# Exploring a minibinder's interface with a MalT-like TPR protein

The target is a bacterial MalT-like TPR region domain-containing protein, or possibly one domain of it: MARNNAERFYTPELYRLKGELLLQSNMVSTEEAEVCFRQALEIARKQQAKSLELRAALSVARLWQLQGKQEAARQILVATYRWFTEGFATLDLQDARALLEVLQ

The starting design is a minibinder of 80 residues: DKKKEKKIEKKVRKDVKELKKQFKKLLNEIIKEYEKAVKKTPGGKKKVKKYRKKNKKYIKKSLKINRKDLRAIYKKAKKQ

Computed backbone of the complex, before any changes:
């Protein structure tokens, strides 16, 4: 019975969802949503959860793209994207590739 | 092996159920704040209804993606 709590695997996705919901509400600044996305990214990195790390990086990159920060968005997304050697049919990797092509 | 596949699917189902619970809780908390922000504006009730509907759809899509992710993760863990 020495297992990690299953709820811990979802913590990055919970922070990412919070950021997305806040962003869609327009009741707080985009900076507050970005804090949530960056927390999701940091926690996913500590968990070595590469799929969740990529998804959090996508949320950050999309926000930075809207802010005109094209190169920063590209770099944060590439940093995670290049770790993958398979699974390119998944939605996250397809989304990442499409966004990277736009950010060129 | 069918027994291994059933064990993986049971774990995925359990984890997705907990994730759904947390997503719903988060959405409800944010909606309470959104209602306060728009309750005195013209069309405020429509704004809340539209926001809830849109984000319920978003959560459903997110849960589907996360279910696939968890299934893949647990399948790979068995190979190691």
């Amino acid at each position: 019975m020495a297992r990690n709590n299953a709820e811990r695997f979802y913590t990055p996705e919970l922070y990412r969802l919070k950021g997305e919901l806040l962003l869609q509400s327009n009741m707080v600044s985009t900076e507050e949503a970005e804090v949530c996305f960056r927390q999701a990214l940091e926690i996913a990195r500590k968990q070595q959860a590469k799929s969740l790390e990529l998804r959090a990086a996508l949320s950050v990159a999309r926000l930075w793209q809207l802010q005109g920060k094209q190169e920063a968005a590209r770099q944060i997304l590439v940093a995670t994207y290049r770790w993958f050697t398979e699974g390119f049919a998944t939605l996250d990797l397809q989304d990442a590739r499409a966004l990277l092509e736009v950010l060129q | 092996d069918k027994k291994k596949e059933k064990k993986i699917e049971k774990k995925v189902r359990k984890d997705v159920k907990e994730l759904k619970k947390q997503f719903k809780k988060l959405l409800n908390e944010i909606i309470k704040e959104y209602e306060k922000a728009v309750k005195k504006t013209p069309g405020g009730k429509k704004k809340v209804k539209k926001y809830r509907k849109k984000n319920k759809k978003y959560i459903k899509k997110s849960l589907k993606i996360n279910r696939k992710d968890l299934r893949a993760i647990y399948k790979k863990a068995k190979k190691q």

The binder lays two helices against a mostly helical site. The target's Leu14, Leu17 and Leu21 form a hydrophobic strip, flanked by its Glu13, Arg16 and Lys18. At one end the target presents Gln24, Ser25 and Met27, and at the other the rings of Phe9 and Tyr10 and a charged patch around Arg55.

Every structure and binding outcome here comes from computational prediction, with nothing measured. Each round makes a mutation in the best design so far, and only improvements are carried forward.

## The charged patch

The binder's Ile65 only grazes the target's Arg55 and Leu91. Is I65K predicted to hurt or help binding?

It hurts, and isoleucine stays. The lysine forms a salt bridge with the target's Asp92 but also lies against the positive Arg55. Elsewhere, the binder's Ile73 gains a contact, while its Asp15, Gln22 and Leu26 lose some. Those losses and the repulsion may outweigh the bridge.

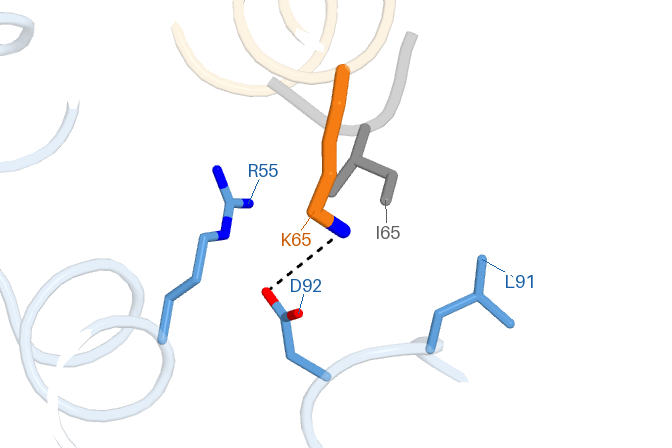
I65K is shown with the old side chain in gray, the new one in orange, and the target's Arg55, Leu91 and Asp92 in blue. In every panel, a dashed line is a polar contact in that particular model; the text follows the consensus of the predictions, so the two can differ.

## Contacts along both helices

On the binder's second helix, Ile59 rests against the target's Leu17. What's the verdict on I59A?

Strongly unfavourable, with much weaker predicted binding. No reliable bound arrangement emerges. Alanine is probably too short to cover Leu17, leaving a gap over the hydrophobic strip.

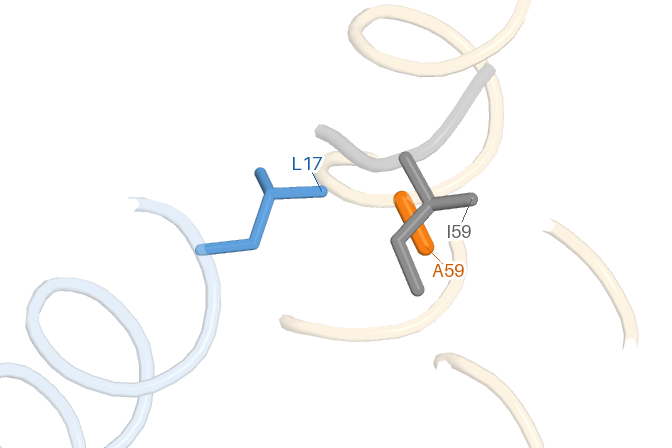
I59A is shown beside the target's Leu17.

Tyr34, on the binder's first helix, lies against the target's Ser25 and Met27. Does Y34R disrupt association?

Yes, predicted association is severely disrupted, and the binder's placement becomes uncertain. A flexible, charged arginine is likely a poor substitute for a broad ring against methionine.

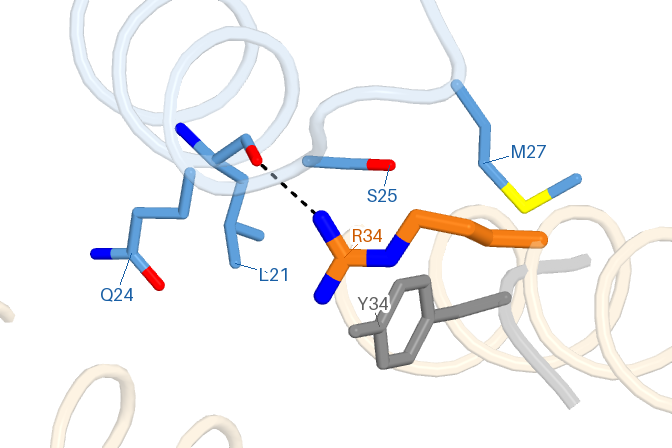
Y34R appears with the target's Leu21, Gln24, Ser25 and Met27.

The binder's Asn66 hydrogen-bonds to the target's Glu13 and Arg55. Would you expect N66L to hurt or help?

It hurts predicted binding badly, leaving no trustworthy model of the complex. Leucine is close to asparagine in size, but its side chain makes no hydrogen bonds, so it plausibly deprives these charged groups of a partner.

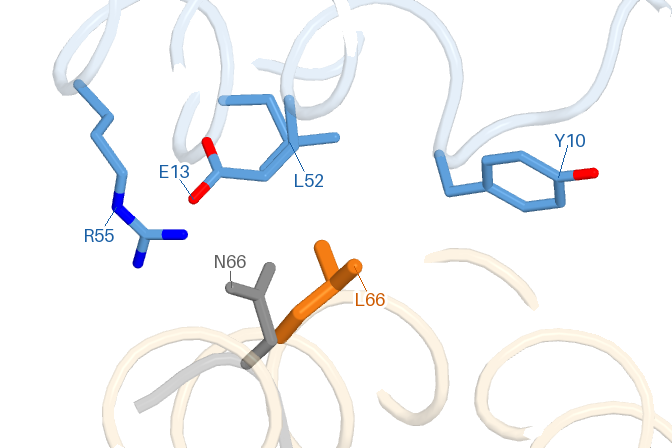
N66L is drawn with the target's Tyr10, Glu13, Leu52 and Arg55.

The binder's Asp15 touches the target's Phe9. What's the verdict on D15S?

Unfavourable, with weaker computed binding. Serine finds no steady contact, and the binder shifts. New packing appears against the target's Tyr10 and Glu13, but the binder's Tyr58 and Asn66 lose their hydrogen bonds to the target's Arg16 and Glu13, respectively. The cost may therefore arise well away from the mutation itself.

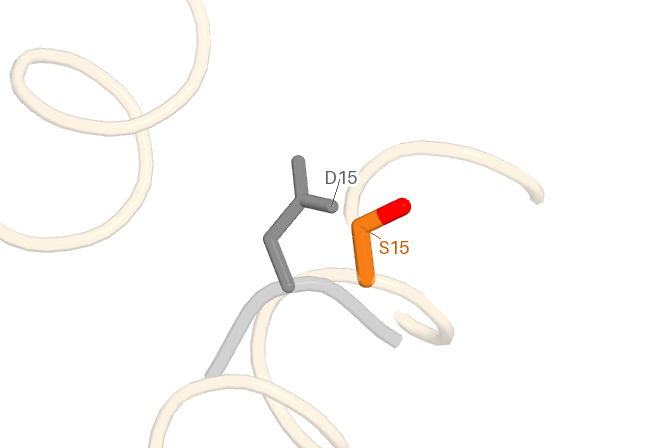
D15S is shown with the old binder laid onto the new pose and no target residue close enough to draw.

The binder's Leu27 sits against the target's Leu21. Does L27F disrupt association?

Yes, modelled association is disrupted. Phenylalanine hardly brushes Leu21, and a new contact between the binder's Ala37 and the target's Met27 does not compensate. The flat ring seems to fit this space less well than leucine, despite offering more surface.

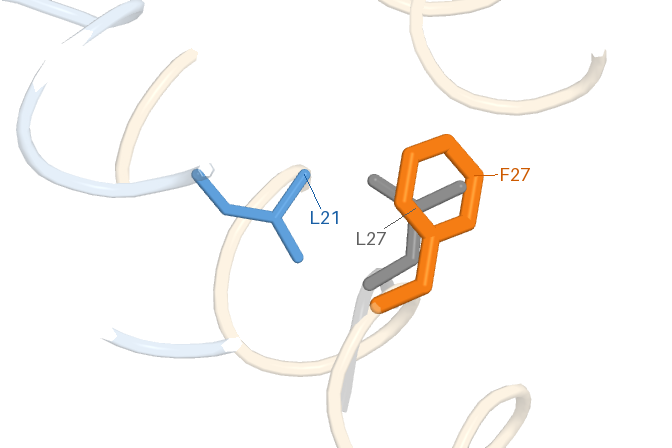
L27F appears next to the target's Leu21.

Y34E puts a negative charge where the binder's Tyr34 meets the target's Ser25 and Met27. Does it hurt or help?

It greatly hurts predicted binding, and the binder has no convincing placement. Since both charges fare badly here, the likelier problem is losing the ring's packing surface.

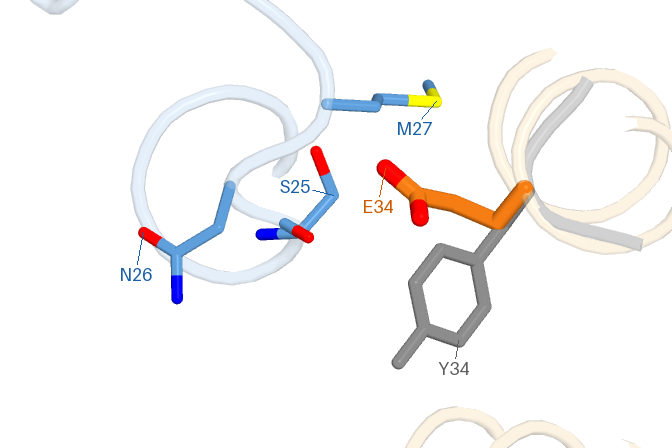
Y34E, laid onto the earlier design's pose, is shown with the target's Ser25, Asn26 and Met27.

The binder's Tyr58 hydrogen-bonds to the target's Arg16 and leans on its Leu17. How does Y58V fare?

Very unfavourably, with far weaker predicted binding and no dependable structure for the complex. Valine lacks both the hydroxyl and the reach of tyrosine, so it probably compromises both interactions.

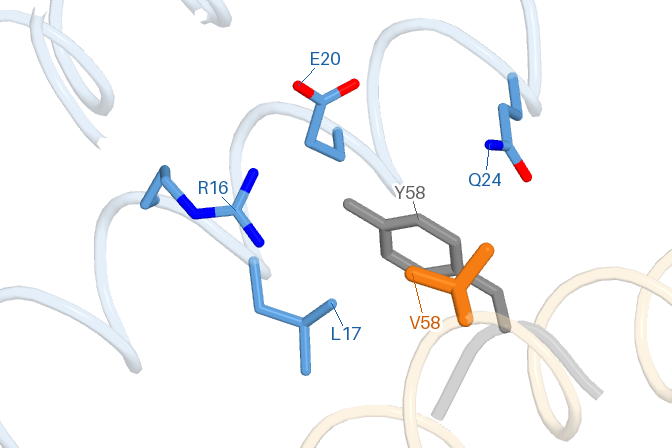
Y58V is drawn with the target's Arg16, Leu17, Glu20 and Gln24.

The binder's Gln22 lies against the target's Tyr10. Does Q22L disrupt association?

Yes, association is predicted to weaken, and where the binder sits becomes unclear. Leucine could in principle pack against a ring, so the contacts do not explain this result.

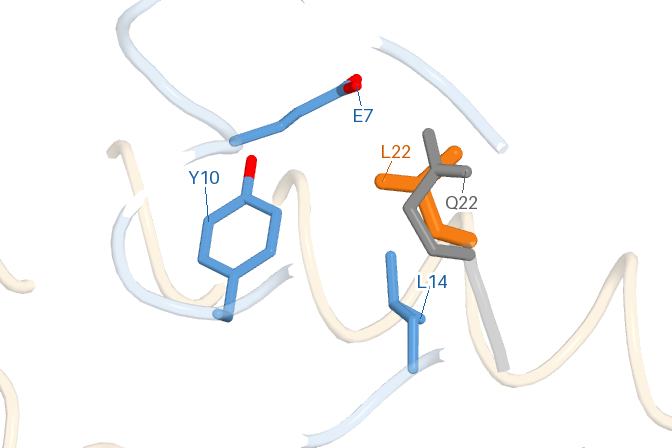
Q22L appears with the target's Glu7, Tyr10 and Leu14.

The binder's Ile30 contacts the target's Lys18 and Leu21. Does I30V hurt or help?

It hurts computed binding, and no bound arrangement can be trusted. Valine is only one carbon smaller, which suggests that the packing here depends on a close fit.

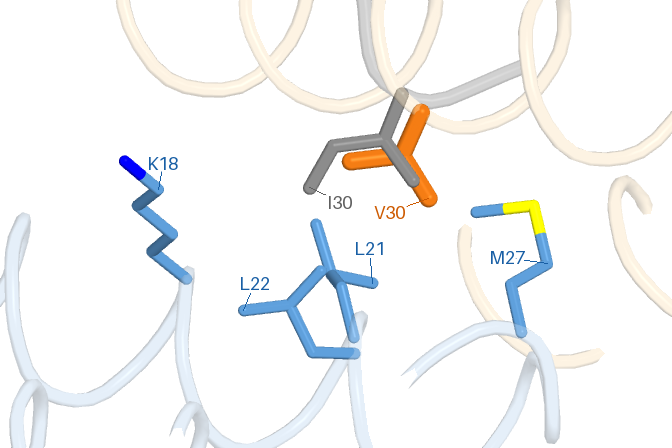
I30V is shown with the target's Lys18, Leu21, Leu22 and Met27.

## Around the target's Leu17 and Leu21

The best design so far is still the starting one, whose Ser62 hydrogen-bonds to the target's Glu13. What's the verdict on S62I?

Strongly favourable: predicted binding improves greatly, and the mutation is carried forward. Isoleucine gives up the hydrogen bond and settles against the target's Leu17. Covering more of the hydrophobic strip is probably worth more than a bond that water can replace.

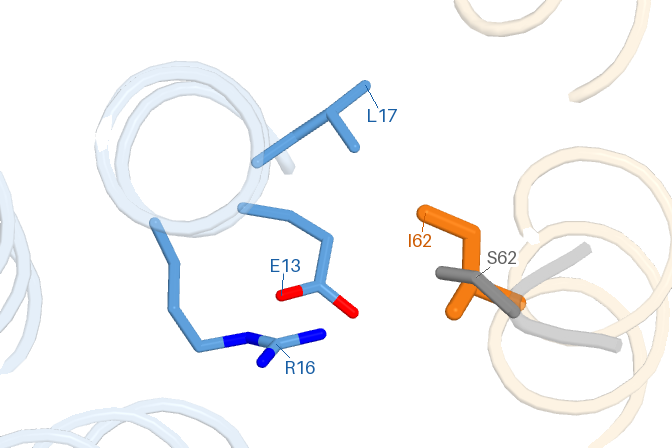
S62I is drawn with the target's Glu13, Arg16 and Leu17.

The binder's Ile62 now touches the target's Leu17. Does I62L, a swap between isomers, disrupt association?

Yes, severely, according to the prediction. Leucine still touches Leu17, so the contacts do not account for the drop. One possibility is that isoleucine's branch, closer to the backbone, fits the space better.

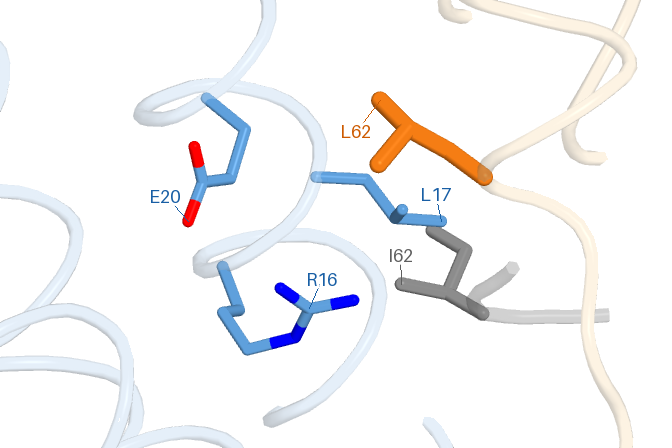
I62L is shown with the target's Arg16, Leu17 and Glu20, with the old binder laid onto the new pose.

The binder's Phe23 spans the target's Glu13, Leu14 and Leu17. Does F23H hurt or help?

It hurts predicted binding. Histidine keeps only the Leu17 contact, and the binder's Leu27 and Ile62 lose their hold on the strip. A smaller, more polar ring seems to loosen the surrounding hydrophobic cluster.

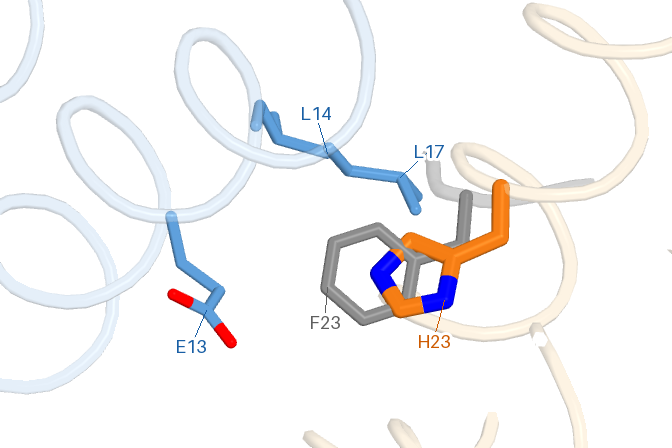
F23H appears with the target's Glu13, Leu14 and Leu17.

In the best design so far, the binder's Ile30 rests on the target's Leu21. What's the verdict on I30Y?

Very unfavourable, with much weaker modelled binding and no reliable placement. Tyrosine may simply be too bulky. Taken with the valine result, this suggests a space that tolerates little change in size either way.

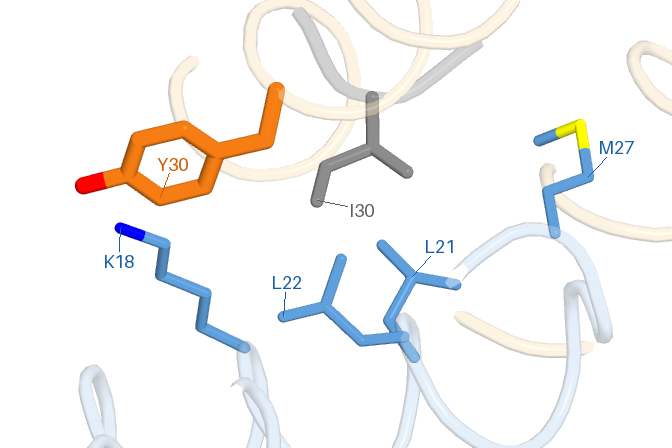
I30Y is drawn with the target's Lys18, Leu21, Leu22 and Met27.

This round returns to the binder's Tyr58, which bonds to the target's Arg16 and covers its Leu17. Does Y58L disrupt association?

Yes, predicted association is greatly disrupted. Leucine preserves the Leu17 contact, and the binder's Ala37 reaches the target's Met27, but the hydrogen bond to Arg16 disappears. As with valine, hydrophobicity alone appears insufficient, though neither mutation separates the hydroxyl's contribution from the ring's.

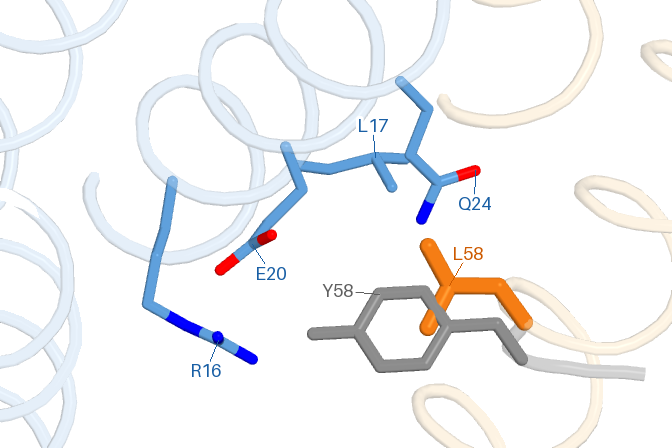
Y58L is shown with the target's Arg16, Leu17, Glu20 and Gln24.

## From the charged patch to the target's loops

The binder's Ile65 still only skims the target's Arg55 and Leu91. With S62I in place, does I65K hurt or help?

It again hurts predicted binding. Lysine lies against both residues and forms a salt bridge with the target's Asp92, but its charge remains near Arg55. As before, repulsion may offset what the bridge provides.

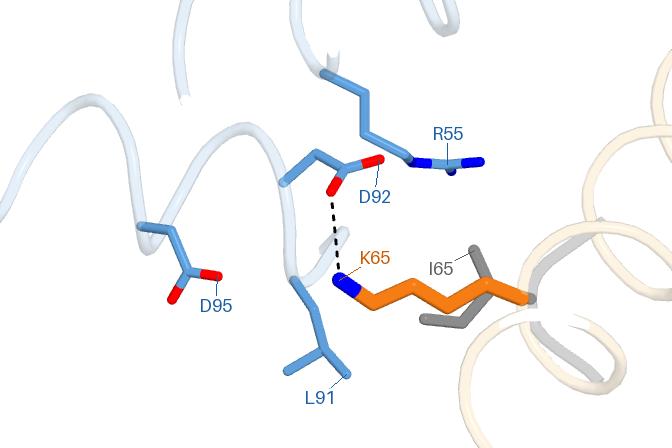
I65K appears with the target's Arg55, Leu91, Asp92 and Asp95.

I65R replaces the same loosely engaged isoleucine with arginine. What's the verdict?

Neutral. Predicted binding is about unchanged, so isoleucine stays. Arginine also lies against the target's Arg55 and Leu91, but it forms salt bridges with both Asp92 and Asp95 on the target. Reaching Asp95 may let it balance a penalty that lysine cannot.

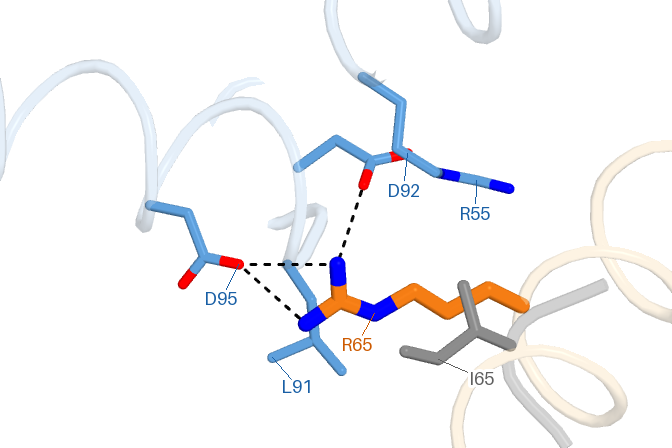
I65R is drawn with the target's Arg55, Leu91, Asp92 and Asp95.

In the best design so far, the binder's Ile73 touches the target's Phe9. Does I73R disrupt association?

No, predicted association is promoted, and the mutation is kept. Arginine lies against the target's Phe9, Gln47 and Ala49, hydrogen-bonding to Gln47 and to the backbone of Phe9. The binder's Tyr74 also reaches Phe9, although its Ile62 loses contact with the target's Leu17. Arginine's long stem probably preserves the packing while its polar tip adds bonds.

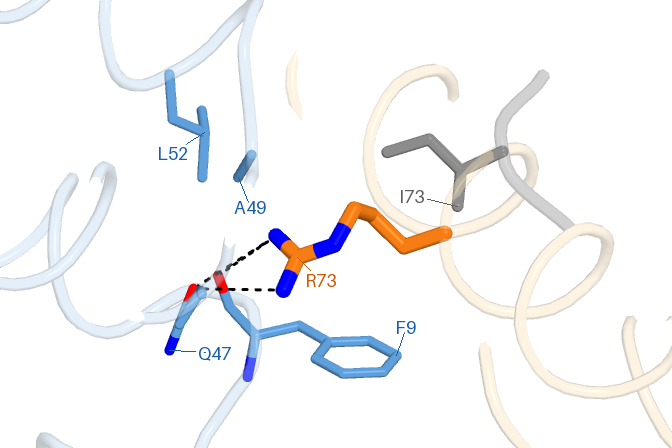
I73R is shown with the target's Phe9, Gln47, Ala49 and Leu52.

## The interface as a whole

The best design overall carries S62I and I73R and is predicted to bind far better than the start, with a confidently modelled interface: DKKKEKKIEKKVRKDVKELKKQFKKLLNEIIKEYEKAVKKTPGGKKKVKKYRKKNKKYIKKILKINRKDLRARYKKAKKQ

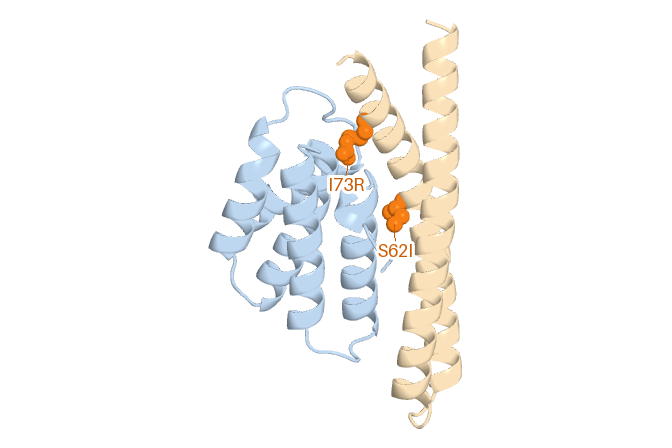
The whole final complex is shown with the target in pale blue, the binder in pale orange, and the side chains changed by S62I and I73R as orange spheres.

The predictions favor a binder that covers the target's leucine strip with closely fitting hydrophobic side chains: Phe23, Leu27, Ile30 and Ile59. They also favor isoleucine over serine or leucine at binder position 62, even though its direct contact does not persist in the final model. Shape seems to matter as much as hydrophobicity here.

Around that core, they favor the binder's Tyr34 against the target's Ser25 and Met27, and hydrogen bonds from its Tyr58 and Asn66 to the target's Arg16 and Glu13. At binder position 73, a long arginine suits the target's Phe9 and Gln47. The binder's Asp15 and Gln22 are also preferred to the replacements tried, for less clear reasons.

The predictions argue against shrinking or enlarging the binder's well-packed core residues, putting a charge in place of its Tyr34, or trading its Tyr58 or Asn66 for a purely hydrophobic side chain. A positive charge at binder position 65, beside the target's Arg55, is expected at best to break even, despite the salt bridges it makes.